# Mutating a minibinder against a streptococcal DUF3850 protein

The target was a DUF3850 domain-containing protein from Streptococcus, possibly a single domain of it: MKKHDLKCHPQYFEAIKNGLKTFECRYNDRGFQVGDQLILREYDSQLGYSGRVLTKTVTYILSDFIGLTDNFVILSLDENSRK

The starting design was a 68-residue minibinder: DKELEKKVKKMNAEETLSSIDLLQRLRENVIENYKLGLLDVSPEVFKRIVATLSAIIAYAKREYKKKQ

Here is the predicted structure of the unmutated complex.
């Protein structure tokens, strides 16, 4: 199990916090694996870090999209960090 | 996604049904977030993500029927 520290734009951070967004779409430059934790730090390019943080567990990884050659992955996130 | 299909094939019926539910929820959530501007990808990339999810769900449903 690894922990990945990631900057998260305020709009996406709020959506994940409120349960509206249950995934992240990221370039897989870190070797994400199911069971890893994402430490999502709210970050704005003008204001910097707000100090708000979300910790989510990766429950699924969707890769090798039909017709795609990029290293983009969809990381499904645990809706409840206690699960 | 050959690794995910391989994983589904080894699951029991209950695990397979749970995986179908989770994948369906993910597909719906991806679509909803794209419509709201919370998934910053091209329409082509979006369509391919949805197509991949749909294919995996269909495969998992076929596997579930075999395990009943």
């Amino acid at each position: 199990m690894k922990k990945h520290d990631l900057k998260c734009h305020p709009q996406y951070f709020e959506a994940i916090k409120n349960g509206l967004k249950t995934f992240e779409c990221r370039y897989n430059d870190r070797g994400f694996q199911v069971g890893d934790q994402l430490i999502l730090r709210e970050y704005d390019s003008q204001l910097g870090y707000s100090g708000r943080v979300l910790t989510k567990t990766v429950t699924y990884i969707l890769s090798d999209f039909i017709g795609l050659t990029d290293n983009f992955v969809i990381l499904s996130l645990d809706e409840n960090s206690r699960k | 996604d050959k690794e995910l299909e391989k994983k589904v094939k080894k699951m029991n019926a209950e695990e397979t049904l749970s995986s179908i539910d989770l994948l369906q929820r993910l597909r719906e959530n991806v679509i909803e977030n794209y419509k709201l501007g919370l998934l910053d990808v091209s329409p082509e990339v979006f369509k391919r993500i949805v197509a991949t999810l749909s294919a995996i769900i269909a495969y998992a449903k076929r596997e579930y029927k075999k395990k009943q």

All structures and outcomes here came from a model that predicts structure, so real binding may differ.

The site lay across target strands carrying F23, C25, Y60, L62 and I74. The binder's second helix laid L22 and L23 on target Y60, and L26 and V30 on target F23, while its N29 and N33 hydrogen-bonded to the target backbone around L20. The following loop supplied L38 and L39, and the third helix covered target L62, F65 and I66. Each variant was made from the best design so far and compared with it, and mutations always name binder residues.

1. E32Y/L39P made the design far less likely to bind, by the model, and left it without a reliable pose. E32 had only grazed target L20, but L39 had rested on target F23 and C25. Proline has less reach and restricts the backbone, so it may have unseated the loop.

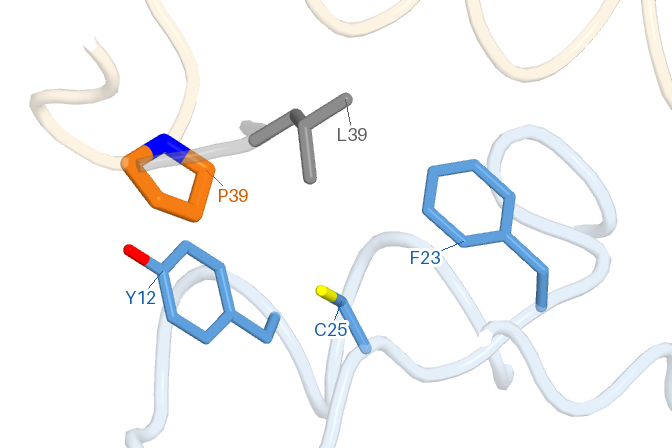
L39P laid onto the earlier pose, with the old side chain gray, the new one orange, and target Y12, F23 and C25 blue. Throughout, dashed lines are the polar contacts of just the one model drawn; the text follows the consensus of the predictions, so the two can differ.

2. L22Q/I49V left predicted affinity about the same. In the second helix, Q22 replaced leucine's packing on target Y60 with a hydrogen bond, which tyrosine's hydroxyl group allows. In the third, the smaller V49 still reached target F65 and I74. Both positions seemed to have some latitude, but the mutations were not kept.

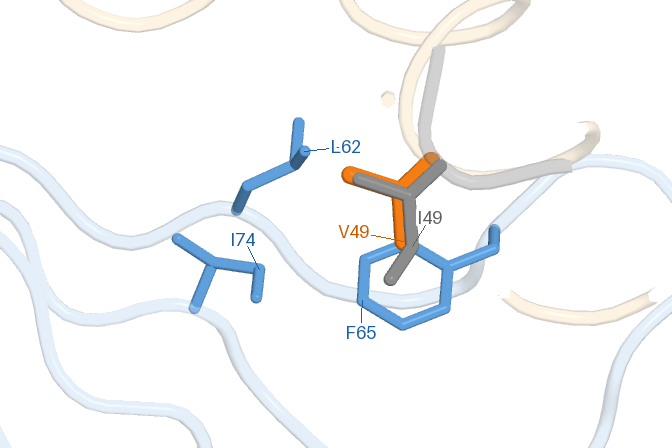
I49V beside target L62, F65 and I74.

3. L22K/L26R/L36Y/L38H brought a large predicted loss, and the model could not place the binder with confidence. These leucines had covered target residues including Y60, F23, L20 and Y12. Arginine at 26 was a plausible culprit, since it would bring a charge against nonpolar target F23 and I74.

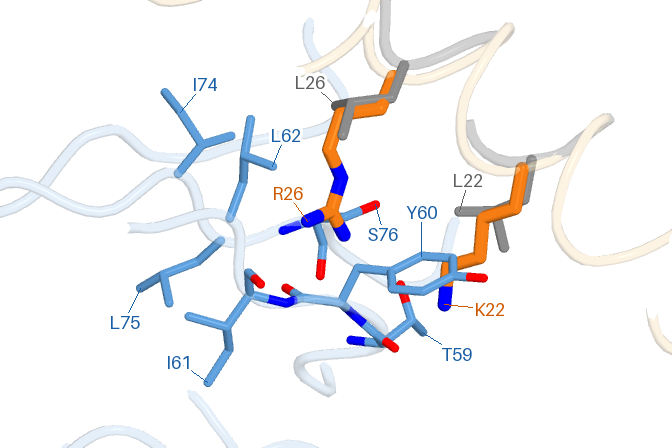
L26R and L22K on the earlier pose, near target Y60, L62, I74 and S76.

4. With L4W/L36M/L38G/L53V, predicted affinity fell steeply. No dependable complex emerged. The loop's L38 had nestled against target Q11, Y12 and L20, and glycine has no side chain to fill that space. The other mutations altered residues touching target Y60, L20 and L62, so the cause may have been shared.

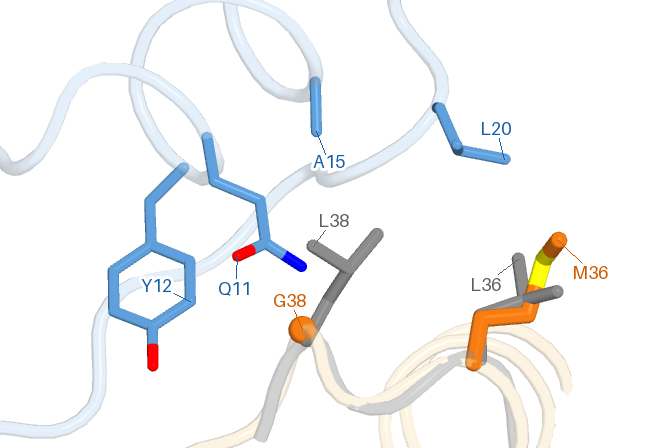
L38G and L36M on the earlier pose, with target Q11, Y12, A15 and L20.

5. L23Q/L26Y/E32K/T52S was predicted to bind far more weakly, and its placement was uncertain. L23 had lain on target Y60, and L26 on target F23, I74 and S76, where more polar replacements may have fitted poorly. Serine also removed a methyl group from position 52, which had touched target L62, F65 and I66.

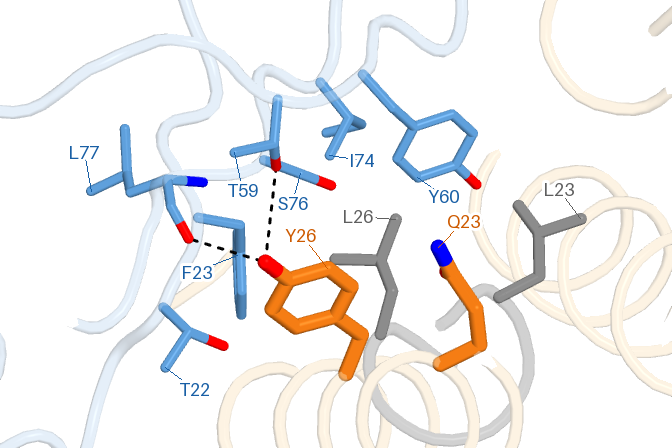
L26Y and L23Q near target F23, Y60, I74 and S76.

6. The predicted effect of L4F/E32N/N33Q/L36A was strongly negative, with no trustworthy pose. N33 had hydrogen-bonded to the backbone of target L20, and L36 had leaned on the same residue. A longer amide and a shorter hydrophobic side chain could have loosened that grip, though neither was tested alone.

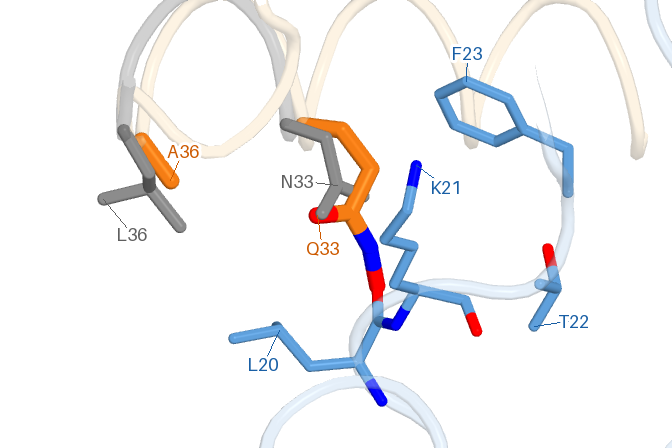
N33Q and L36A beside target L20, K21, T22 and F23.

7. L4F/L26Y/E32D/R48Q was much less likely to bind, by the model, which found no convincing arrangement. Tyrosine may have been too bulky for leucine's place against target F23 and I74. The variant also changed L4 and R48, which had touched target Y60 and L68, respectively.

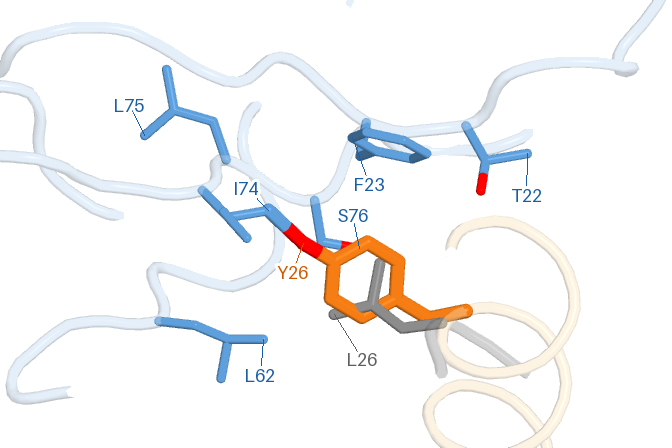
L26Y among target F23, L62, I74 and S76.

8. N29Y/G37S sharply decreased predicted affinity and left the pose unresolved. N29 had hydrogen-bonded to target T22 and the backbone of target L20 and T22, a close polar fit that a large ring would probably disrupt. G37 had only brushed target Q11 and Y12, but its flexibility may have helped the binder's loop turn.

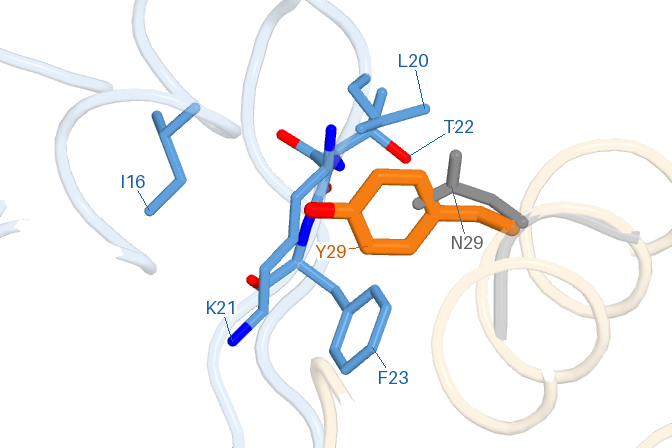
N29Y on the earlier pose, facing target L20, K21, T22 and F23.

9. D1Q/L39V gave a predicted loss. At the binder's tip, D1's hydrogen bonding with target S63 was reduced to a link between backbones. V39 kept target F23 but no longer reached target C25, as might be expected of a shorter side chain. New contacts from binder D40 to target Y12 and binder V45 to target F72 apparently did not compensate.

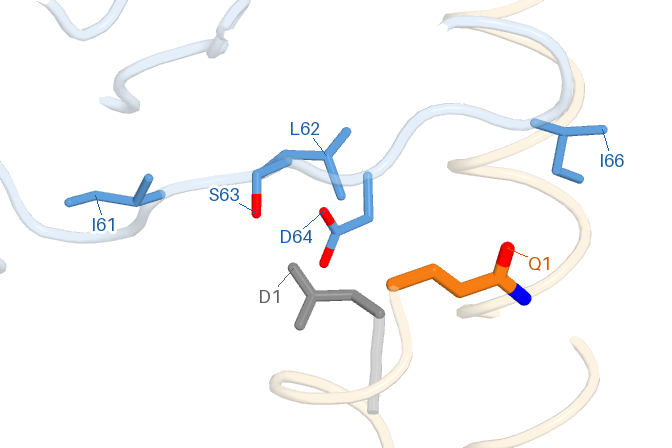
D1Q near target L62, S63 and D64.

10. For N29Y/R48Q, the predicted effect was strongly negative, and no pose could be trusted. Tyrosine again replaced the amide bonded around target T22, while glutamine replaced the arginine lying on target L68. A similar result with a different partner mutation strengthened the suspicion that tyrosine did not fit at 29.

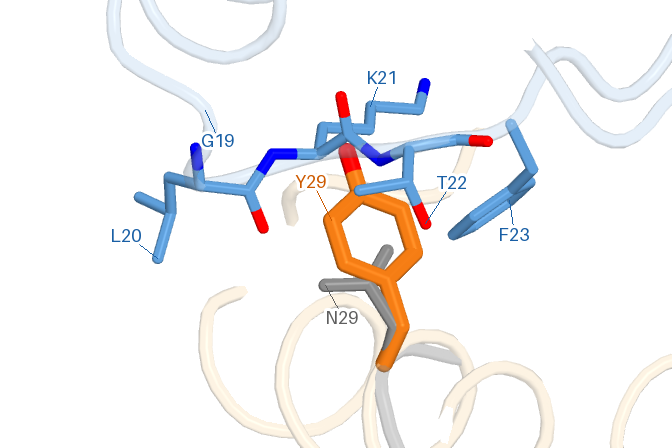
N29Y overlaid on the earlier pose, with target G19, L20, T22 and F23.

11. N29I/L39M was predicted to bind much more weakly, without a well-defined complex. Isoleucine's side chain cannot make the hydrogen bonds that N29 had made to target L20 and T22. That seemed the likelier cause, although flexible methionine might also have sat less well on target F23 and C25.

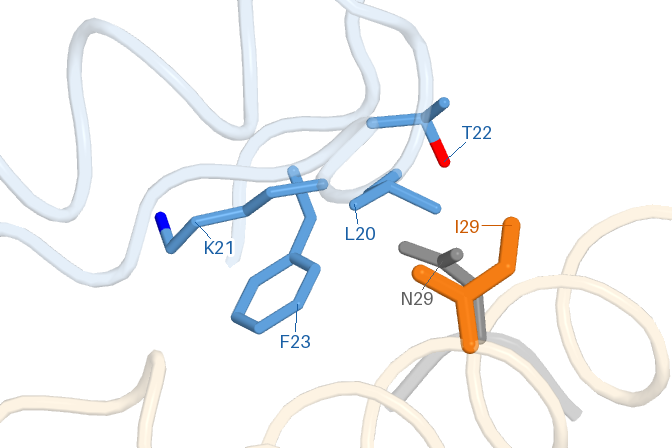
N29I beside target L20, K21, T22 and F23.

12. L26F/L36F produced a large predicted loss. F26 kept target F23, I74 and S76 and added target Y60, while binder L38 picked up target A15. However, F36 lost its hold on target L20, and binder N29 came off target F23. The rings may have shifted the second helix, though the contacts hardly explained the size of the loss.

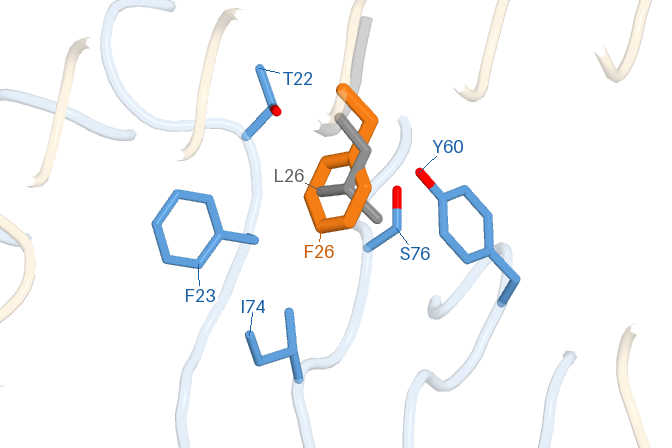
L26F among target F23, Y60, I74 and S76.

13. L39F/I56R increased predicted affinity, and this variant replaced the start as the best design so far. F39 kept target F23 and C25 and extended to target I74, suggesting that its ring filled the hydrophobic patch more fully. In the third helix, I56 had made no lasting contact, whereas R56 lay along target L62 and hydrogen-bonded to target Y60 and the backbone of target S63. Arginine's long stem and polar tip suit such a mixed surface. Elsewhere, binder R25 gained a salt bridge with target E79, while binder L4 left target Y60 and binder T52 left target L62. Either mutation, or both, could have been responsible.

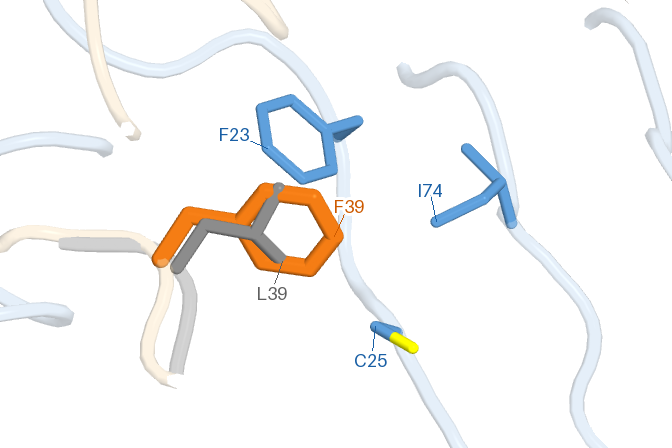
L39F with target F23, C25 and I74.

14. R25L/L26I/N29D/A51E was far less likely to bind than that new design, by the model, and could not be placed reliably. R25L removed the charge paired with target E79, and L26I changed the shape presented to target F23. Aspartate at 29 matched asparagine in size but lacked its donor group, probably a poor match for target backbone carbonyls.

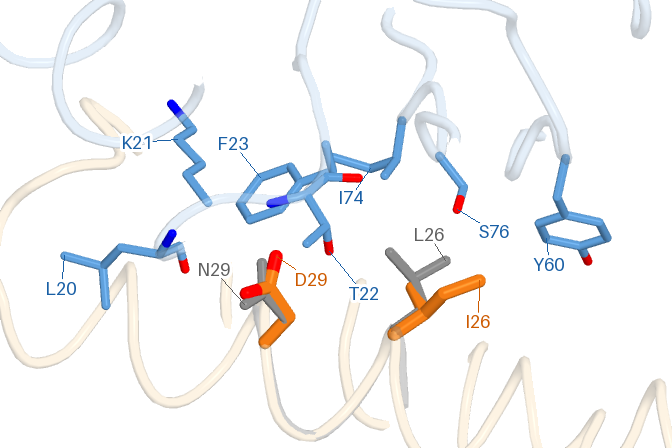
L26I and N29D on the earlier pose, near target L20, T22, F23 and I74.

15. Predicted affinity dropped sharply with N33M/L38N/T52S/A55K, and the binding geometry was uncertain. Methionine could not reproduce N33's hydrogen bond to the backbone of target L20, while asparagine put a polar group where L38 had touched target Q11, Y12, A15 and L20. Exchanging polar and nonpolar character may have mismatched both spots.

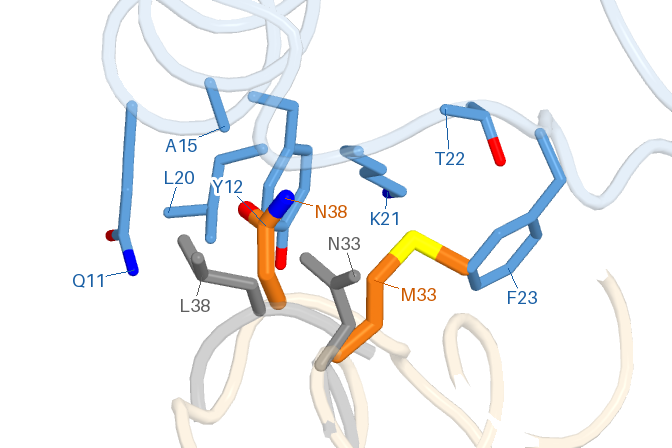
L38N and N33M on the earlier pose, with target Y12, A15, L20 and K21.

16. N29H/R48N/A55F/R56W led to a large predicted loss. H29 still hydrogen-bonded to target T22 but lost the backbone bonds. W56 gave up arginine's bonds to target Y60 and S63 and only skimmed target L62, and binder L26 slipped off target Y60 and S76. N48 traded target L68 for packing and a backbone hydrogen bond at target I66, which F55 merely grazed. The lost polar anchors probably outweighed that addition.

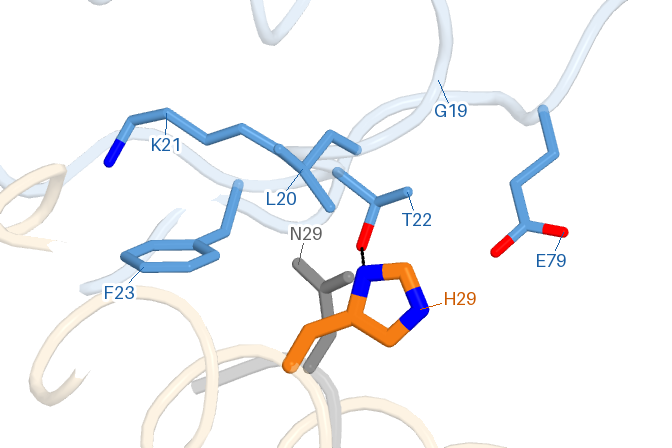
N29H near target L20, T22, F23 and E79.

17. D21R/N29S/N33T/K47R was predicted to bind more tightly and became the best design so far. S29 preserved asparagine's hydrogen bonds to target L20 and T22 with a smaller side chain. T33 rested on target L20 and K21, giving up target F23 and the backbone bond. Neither R21 nor R47 touched the target consistently. Binder R25 gained contact with target T22 and a bond to the backbone of target G19, and binder L22 reached target T59. Meanwhile, binder L38 lost target L20 and K21, and binder T52 lost its bond to target I66. Smaller side chains may have let the second helix settle closer, but no mutation was isolated.

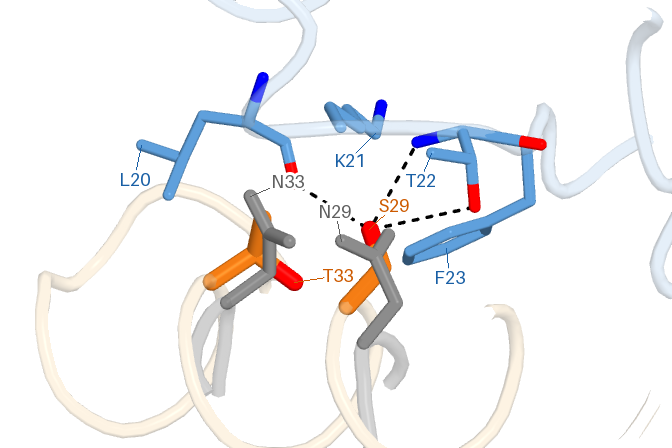
N29S and N33T beside target L20, K21, T22 and F23.

18. R25N/S29R had a negative predicted effect. The shorter, neutral N25 lost target G19 and T22 and the salt bridge with target E79. R29 hydrogen-bonded to target T22 and S76 but no longer to target L20. Binder L26 left target F23 and S76, and binder L22 left target T59, as though arginine had propped the helix away, despite added contacts at binder L38 and R48.

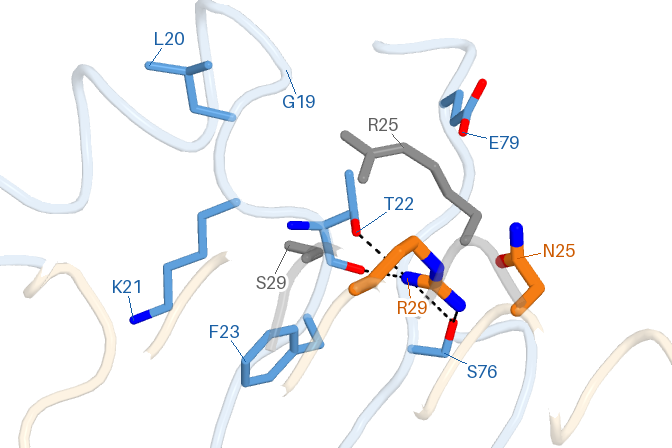
S29R and R25N near target G19, T22, S76 and E79.

19. L26K/E32A/V45E/L53E was predicted to bind far more weakly, and the model settled on no clear pose. L26 had covered target F23, Y60, I74 and S76, and L53 had met target L62. Burying charges on this largely nonpolar surface was probably costly. E32A also shortened a side chain that had rested on target L20.

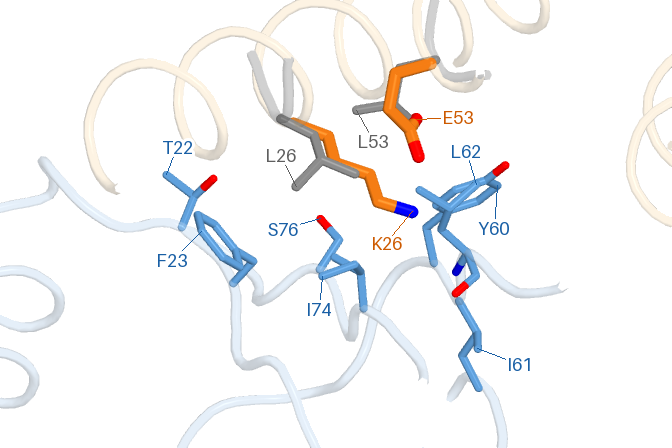
L26K and L53E on the earlier pose, with target F23, Y60, L62 and I74.

The best design overall was variant 17, which carried D21R/N29S/N33T/L39F/K47R/I56R and was predicted to bind far more tightly than the start, with a confidently modelled interface.

Its sequence was: DKELEKKVKKMNAEETLSSIRLLQRLRESVIETYKLGLFDVSPEVFRRIVATLSARIAYAKREYKKKQ

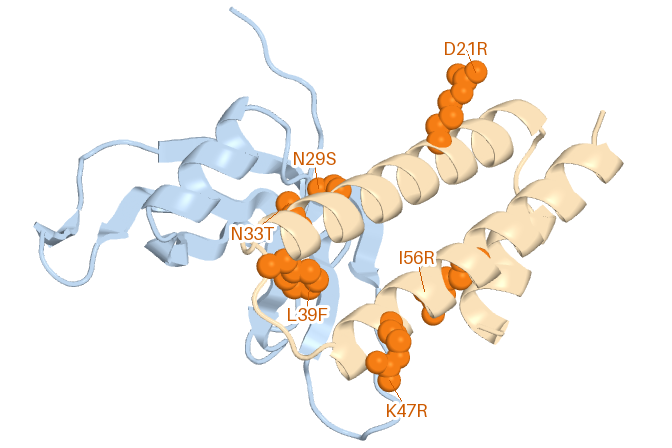
The final complex, with the target pale blue, the binder pale orange, and side chains that differ from the start as orange spheres.

Against this target, the predictions favored a hydrophobic center: binder L26 and V30 on target F23, binder F39 across target F23, C25 and I74, and binder L23 and L53 on target Y60 and L62, respectively. Binder L36 and L38 extended the cover toward target L20 and Y12. Position 49 accepted isoleucine or valine, and position 22 leucine or glutamine.

Around that center, they favored a small, neutral hydrogen-bond donor at 29, serine or asparagine, facing the backbone of target L20 and T22, and a compact polar residue at 33. Arginines at 25 and 56 reached target E79 and Y60, respectively.

They disfavored variants with charges or rings at 26, bulky, charged or nonpolar residues at 29, glycine or polar residues at 38, and proline, valine or methionine at 39. Even isoleucine at 26 appeared only in a large predicted loss. Because every variant combined mutations, these preferences remained inferences about individual positions.